# Editing a minibinder against a helix-turn-helix protein

The target is an HTH cro/C1-type domain-containing protein from Alicyclobacillaceae, possibly just one domain of it, and the binder is a helical miniprotein of 80 residues.

Target sequence: MSDLQKYLEKRLENHEFRKAWEESRLEHEVARQLIQLRMKSGLTQEQLAEKVHTKQSEIARIENGKQNISIDKLKKIAEAMGGTVDIQITSVPECQKQ

Starting binder: SMSLKEAFRELLKNEDKVFIAVDLIKDDVKEEGVTKEDLEDLLEVIDEAIERDEKKGKMAEPYVNLYKEAKKAVEERLKQ

Predicted starting complex, target first:
Amino acid sequence: MSDLQKYLEKRLENHEFRKAWEESRLEHEVARQLIQLRMKSGLTQEQLAEKVHTKQSEIARIENGKQNISIDKLKKIAEAMGGTVDIQITSVPECQKQ
Amino acid sequence: SMSLKEAFRELLKNEDKVFIAVDLIKDDVKEEGVTKEDLEDLLEVIDEAIERDEKKGKMAEPYVNLYKEAKKAVEERLKQ
């Protein structure tokens, strides 16, 4: 286990930090994947906004991880970049239910 | 073993970890045991990330903005 991984595991033992992080984790993951797909597509935020008929500022807020995005809008943005959206909803293991 | 400075340098190079790295920095600067040297080390690492990704132009602007949030938190703590 790397020192970086040990550091992360220690920080996630703090209940308040872990709870706050998990509450925003989905928005952060969506933002991360959209940034990566856009960059691989060779598009700026402005060019992507033009493709989906919205403002650059809306793309910027989504990519900053601070905006809750609707599933409909997520699909439109991913499709504009040649991507697709697949969602998995899974049960939480019994030992992690608290 | 890896120093705190080296751990965050590695974290900020990994696009998959930028969001958690920024959140960790913003939380870590609130710790009572954090030293001026720790804060200066964090600033150095954050500035490296800003400089690296600013060279990529508008494509990497979201990452640069996240690094700047972390930098502001460190700078605010240094004033205390």

## The site

The site is mostly helical. Near the target's N-terminus, Leu4, Tyr7 and Leu8 offer a largely nonpolar surface, met mainly by the binder's first helix. The binder's second helix runs past target Arg11, Phe17 and Trp21 and reaches target His28, Ala31 and Arg32. The binder's fourth helix and the loop before it cover target Ile35, Arg38 and Met39, the loop from Gly42 to Thr44, and the region around Glu63.

Every structure and binding outcome here is computed, and none has been measured. Each variant makes one edit to the parent, meaning the best design so far, and the edited residue always belongs to the binder.

## Pro62→Phe

With Pro62→Phe, predicted affinity decreases. In the parent, this proline in the fourth helix rests against target Ile35 and Glu63. With phenylalanine there, the binder can no longer be placed reliably on the target, so there are no new contacts to interpret. A large ring may simply need more room than this spot offers. The proline stays.

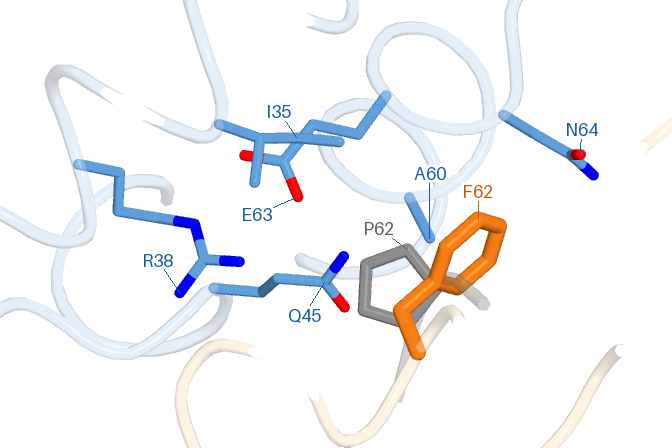
Pro62→Phe near target Ile35, Arg38, Gln45 and Glu63, with the old side chain in gray, the new one in orange and target residues in blue. Only one of the repeated predictions is pictured each time, with dashes for its possible hydrogen bonds; the text follows the consensus of the predictions, so the two can differ.

## Ile20→Leu

Ile20→Leu leaves predicted affinity about the same. From the second helix, isoleucine contacts target Leu8 and Trp21. Leucine keeps Trp21 and trades Leu8 for target Phe17, while binder Tyr63 loses its contact with target Met39. The two side chains share their size and greasy character, which probably lets either do the job. The edit is not carried forward.

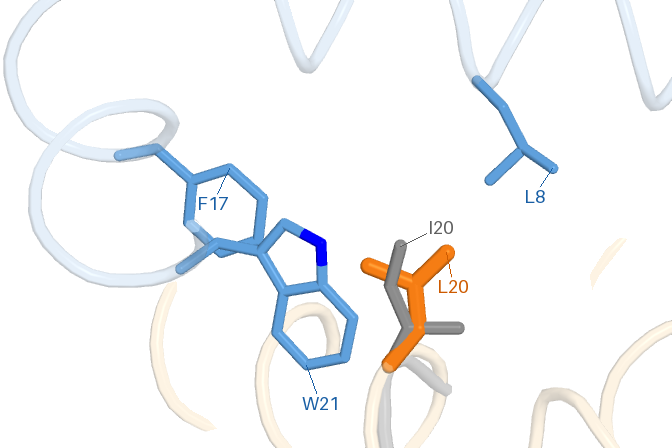
Ile20→Leu beside target Leu8, Phe17 and Trp21.

## Leu66→Ser

The Leu66→Ser variant is expected to be a weaker binder. This fourth-helix leucine only grazes target Asn64, yet with serine the modelled complex becomes uncertain. So faint a contact hardly explains the result. Serine is small, polar and less inclined to form a helix, so the cost may lie in the binder's own fold. The parent is unchanged.

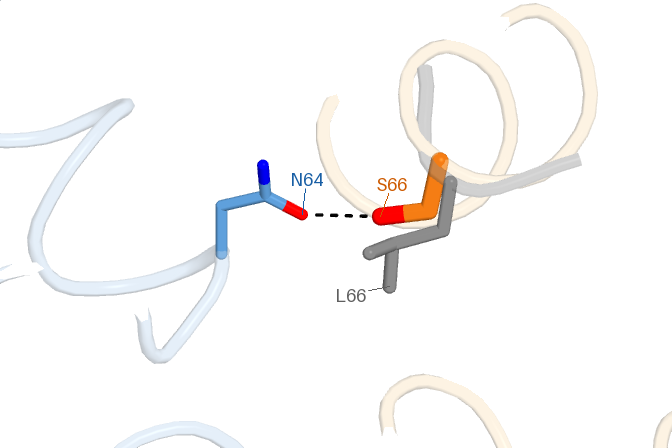
Leu66→Ser next to target Asn64.

## Pro62→Gly

With Pro62→Gly, predicted affinity increases sharply. Where proline leans on target Ile35 and Glu63, glycine makes only glancing contact with those residues and with target Arg38 and Gln45. The gains appear elsewhere: binder Lys58 meets target Thr44, binder Glu61 hydrogen-bonds to the backbone of target Gln45, and binder Asp23 reaches target Phe17.

Removing the proline ring may give the neighbouring residues the space or backbone freedom to settle against the target. A need for space would also fit the result with phenylalanine. This variant becomes the parent.

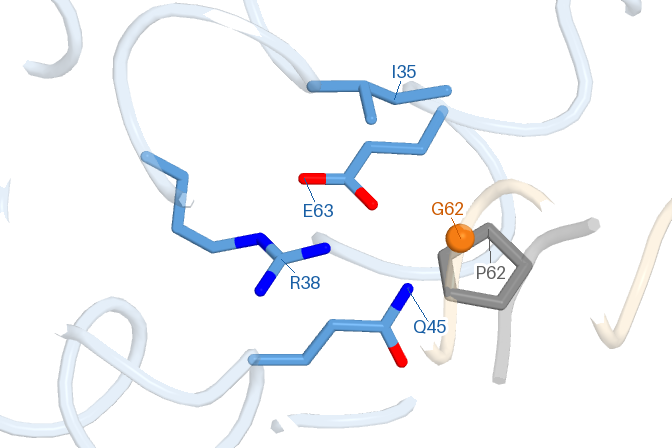
Pro62→Gly among target Ile35, Arg38, Gln45 and Glu63.

## Phe19→Thr

Phe19→Thr is expected to hurt badly. The parent's ring projects from the second helix into a patch formed by target Trp21, His28, Ala31, Arg32 and Ile35. With threonine, no dependable binding arrangement emerges. A short, partly polar side chain presumably cannot cover that much surface, which suggests that the phenylalanine is an anchor. It stays in place.

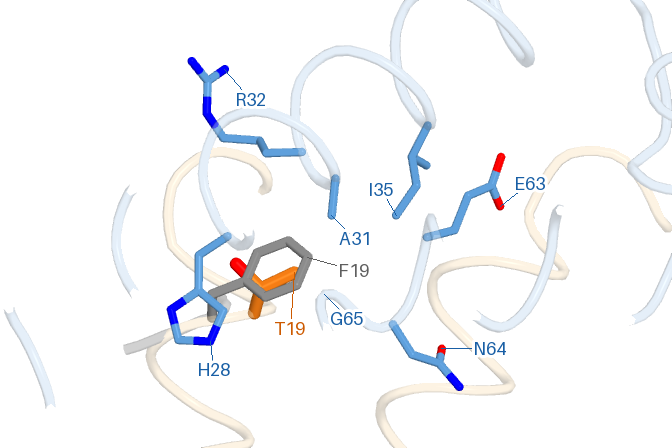
Phe19→Thr with target His28, Ala31, Arg32, Ile35 and Asn64.

## Asp23→Ala

The Asp23→Ala variant is expected to be a stronger binder. Old and new side chains both sit against target Phe17 and Trp21, and the only change elsewhere is that binder Leu4 loses target Tyr7.

The contacts alone do not explain the gain, but chemistry offers a possible reason. A carboxylate pressed against aromatic rings gives up some of its water with no opposite charge to compensate. Alanine avoids that cost and also suits the second helix well. The new parent carries both Gly62 and Ala23.

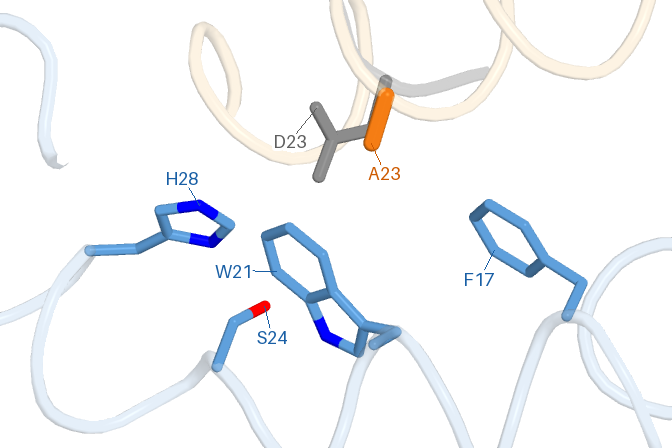
Asp23→Ala facing target Phe17, Trp21, Ser24 and His28.

## Met59→Gln

Met59→Gln is expected to neither help nor hurt appreciably. This loop methionine lies against target Gly42 and Leu43, and its backbone hydrogen-bonds to target Arg38. Glutamine preserves all of that and adds a hydrogen bond to the backbone of target Gly42. The extra bond may do little more than replace one to water. The parent keeps methionine.

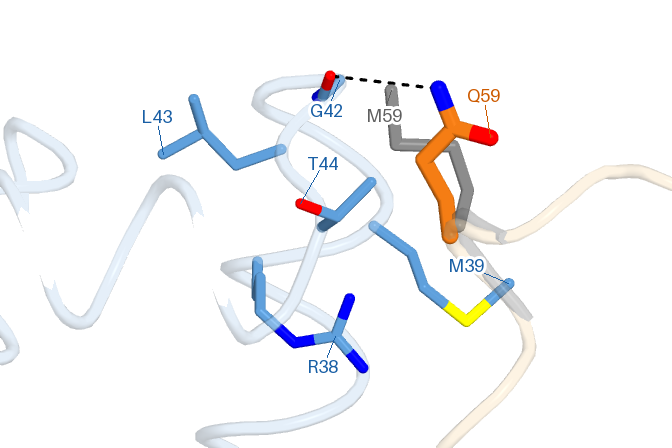
Met59→Gln alongside target Arg38, Met39, Gly42, Leu43 and Thr44.

## Glu61→Asp

After Glu61→Asp, predicted affinity holds roughly steady. In the parent, this fourth-helix glutamate forms a salt bridge with target Arg38, rests on target Gln45 and hydrogen-bonds to its backbone. The shorter aspartate manages only a light touch on Gln45, while binder Met59 picks up target Met39 and Thr44. Those gains may offset the losses, or the polar bonds may be worth little to begin with. Glutamate is retained.

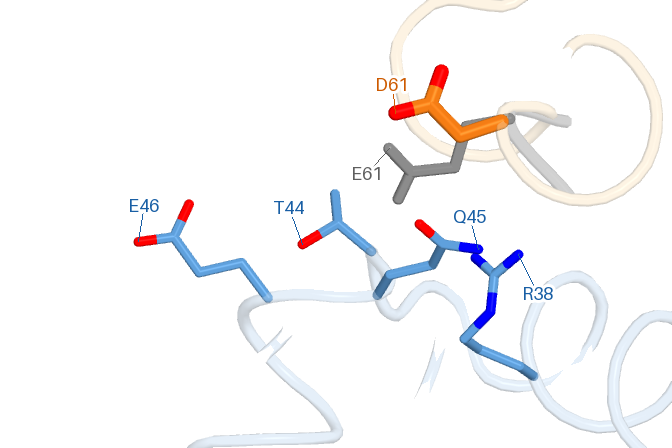
Glu61→Asp near target Arg38, Thr44, Gln45 and Glu46.

## Asp27→Glu

Asp27→Glu makes little difference to predicted affinity. The second-helix aspartate pairs with target Arg11 and touches target Phe17. Glutamate, longer by one carbon, keeps the Phe17 contact but loses the salt bridge. That bridge appears dispensable, perhaps because the negative charge remains nearby and binder Asp28 still pairs with the same arginine. The edit is set aside.

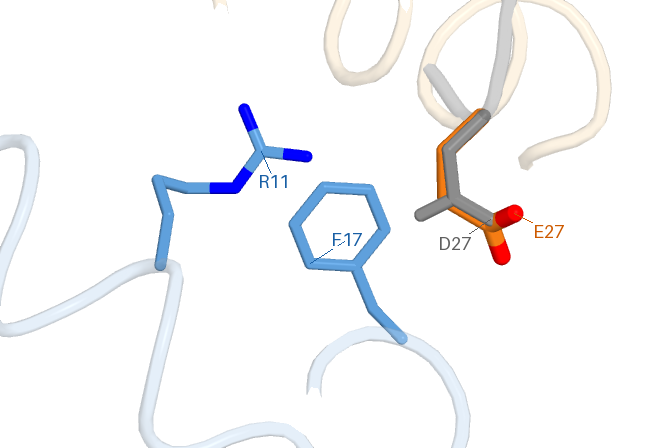
Asp27→Glu beside target Arg11 and Phe17.

## Tyr63→Ile

Tyr63→Ile is expected to hurt. From the fourth helix, tyrosine covers target Ile35 and Met39 and hydrogen-bonds to target Gln36. Isoleucine holds on to Ile35 alone, and a new hydrogen bond from binder Asp28 to target Tyr7 does not make up the difference. This spot seems to suit a long, flat side chain with a polar tip, and the tyrosine stays.

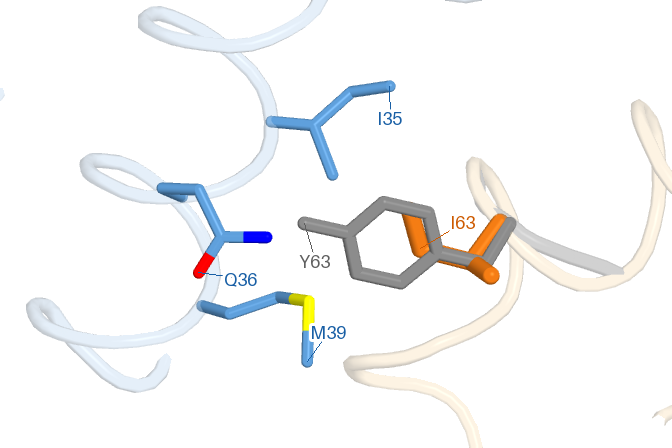
Tyr63→Ile with target Ile35, Gln36 and Met39.

## Ile20→Ser

With Ile20→Ser, predicted affinity decreases steeply. Serine still touches target Trp21, as isoleucine does in the current parent, but other contacts change. Binder Met2, Ala7 and Leu11 lose target Leu4, Tyr7 and Leu8, respectively, while binder Leu24 gains target Leu8 and binder Asp28 hydrogen-bonds to target Tyr7.

A small polar residue probably buries much less of the tryptophan than isoleucine or leucine, and the surrounding packing may loosen as a result. The variant is dropped.

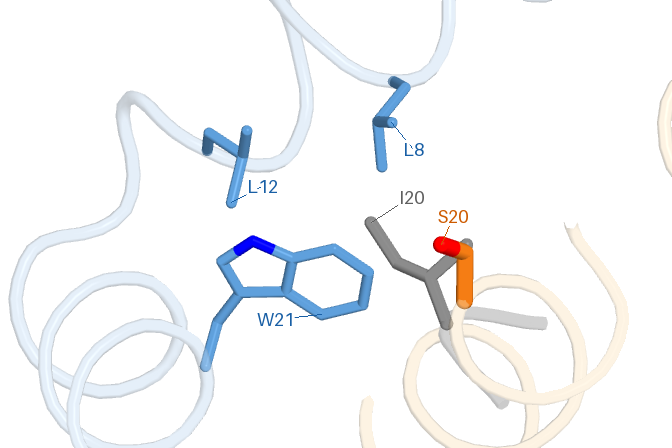
Ile20→Ser near target Leu8, Leu12 and Trp21.

## Met2→Val

The Met2→Val variant is expected to be a weaker binder. Methionine, in the binder's N-terminal loop, lies across target Asp3 and Leu4, whereas valine just brushes Asp3. Target Tyr7 also changes partners, losing binder Ala7 and gaining binder Leu4 and a hydrogen bond from binder Asp28. Short, branched valine likely lacks the reach to cover the target's leucine. Methionine remains.

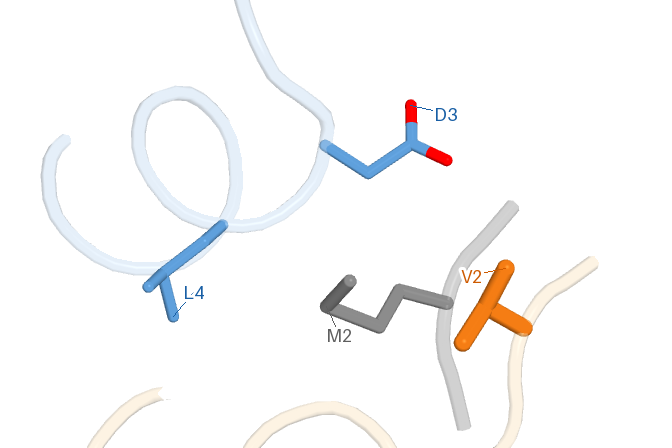
Met2→Val next to target Asp3 and Leu4.

## Met2→Gly

Met2→Gly decreases predicted affinity. With no side chain, the position gives up target Asp3 and Leu4 and makes no lasting contact in their place. Binder Ala7 again loses target Tyr7, which again gains a hydrogen bond from binder Asp28. Together with the valine result, this suggests that a long side chain is useful even so near the end of the chain. The parent stands.

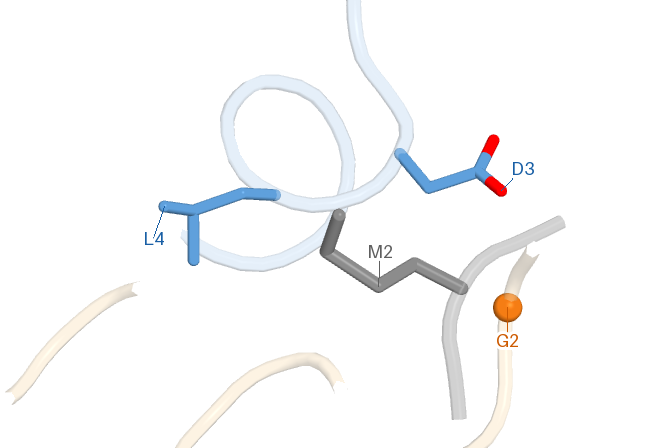
Met2→Gly with target Asp3 and Leu4.

## Asp28→Leu

Asp28→Leu is expected to hurt binding. This second-helix aspartate forms a salt bridge with target Arg11, which uncharged leucine cannot do, and leucine only skims target Tyr7. Binder Met2 also loses target Asp3 and Leu4, and binder Ala7 loses target Tyr7. Unlike Asp27→Glu, this edit removes a charge along with a bridge, which may matter, although the distant losses could contribute too. Aspartate is kept.

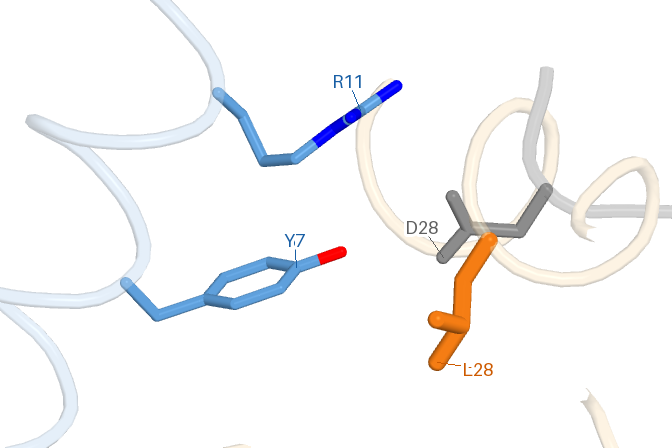
Asp28→Leu beside target Tyr7 and Arg11.

## Ile20→Val

Ile20→Val gives what is expected to be a weaker binder. Both residues touch target Trp21 and nothing changes elsewhere, so the contacts offer no explanation. The series at this position does suggest one: equally large leucine is tolerated, smaller valine is disfavored, and small, polar serine is strongly disfavored. Nonpolar bulk seems to be what counts. Isoleucine stays.

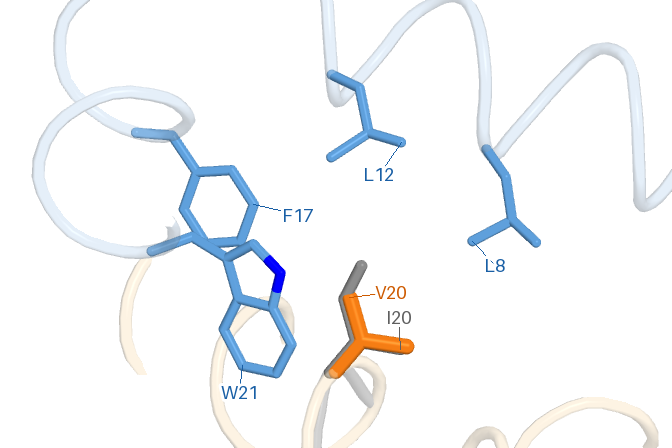
Ile20→Val among target Leu8, Leu12, Phe17 and Trp21.

## Leu11→Lys

The Leu11→Lys variant is expected to be a much weaker binder. In the parent, this first-helix leucine nestles against target Leu4 and Leu8. Lysine finds no stable partner, and the binder shifts on the target. Binder Met2 comes away from target Asp3 and Leu4, and binder Ala7 from target Tyr7. Burying a charge among leucines is costly, which probably unsettles this whole end of the interface. The edit is discarded.

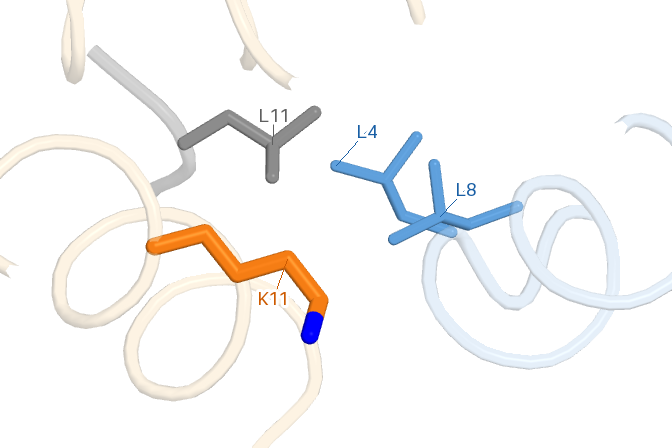
Leu11→Lys facing target Leu4 and Leu8.

## Phe8→His

Phe8→His is expected to help. In the current parent, this first-helix phenylalanine has only marginal contact with target Tyr7. Histidine lightly touches both Tyr7 and target Arg11, and far away, binder Met59 gains target Thr44. These small changes do not clearly account for the result, though a smaller, more polar ring may suit the edge of the interface. This variant becomes the parent.

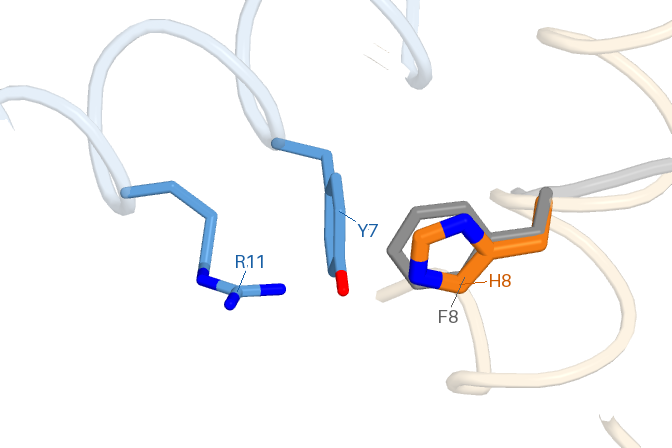
Phe8→His near target Tyr7 and Arg11.

## Phe19→Ile

With Phe19→Ile, predicted affinity decreases. Isoleucine keeps contact with target Trp21, His28, Ala31 and Arg32, but misses target Ile35 and Asn64, which the parent's ring reaches. Binder Tyr63 also loses its hydrogen bond to target Gln36. Taken with the threonine result, this suggests that a nonpolar side chain does part of the job, while spanning the whole patch takes something as long and broad as the ring. Phenylalanine is retained.

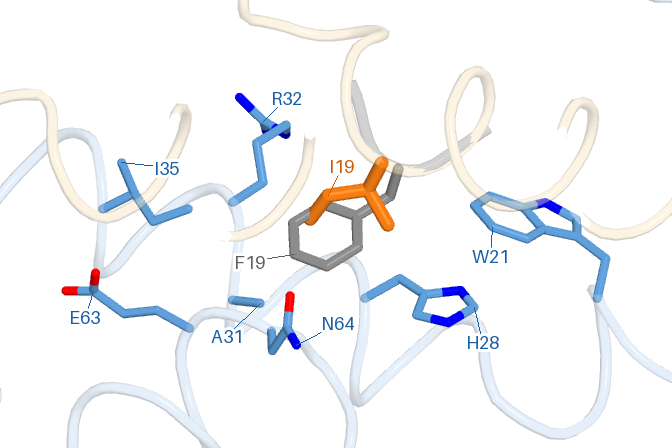
Phe19→Ile with target Trp21, His28, Ala31, Arg32, Ile35 and Asn64.

## The resulting design: Phe8→His, Asp23→Ala and Pro62→Gly

The best design overall combines these three edits. It is expected to be a much stronger binder than the starting design, and its interface is predicted with confidence.

Final binder: SMSLKEAHRELLKNEDKVFIAVALIKDDVKEEGVTKEDLEDLLEVIDEAIERDEKKGKMAEGYVNLYKEAKKAVEERLKQ

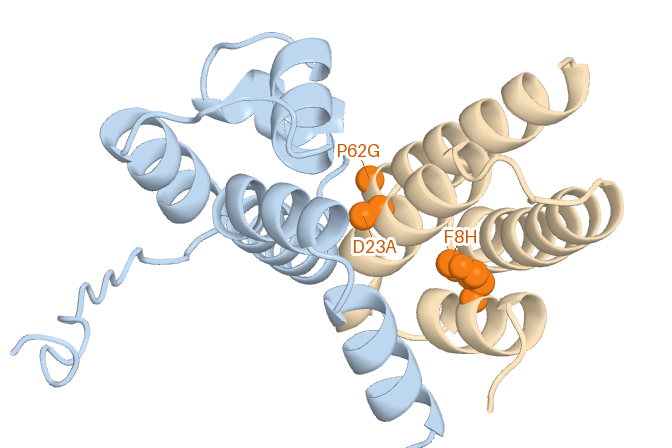
The whole final complex, with the target in pale blue, the binder in pale orange and the edits Phe8→His, Asp23→Ala and Pro62→Gly marked by orange spheres.

## What this target wants from a binder

The predictions favor an aromatic and nonpolar center. Binder Phe19 spans the target patch around Trp21, His28 and Ile35, and binder Tyr63 covers target Ile35 and Met39 while bonding to Gln36. Against target Trp21, binder position 20 does best with the bulk of isoleucine or leucine, and position 23 with alanine in place of aspartate.

At the target's N-terminal helix, the favored pattern is binder Leu11 against target Leu4 and Leu8, a long Met2 over target Asp3 and Leu4, and an acidic Asp28 paired with target Arg11. Histidine is preferred to phenylalanine at binder position 8. At the other end, glycine at binder position 62 brings the largest predicted gain, apparently by letting its neighbours engage. Binder positions 27, 59 and 61 each accept a similar residue with little predicted effect, even when a polar bond comes or goes.

The predictions argue against shrinking binder residues 2, 19, 20 or 63, putting a charge at 11, removing the charge at 28 or adding bulk at 62. They also favor keeping leucine over serine at binder position 66, despite its modest contact with the target.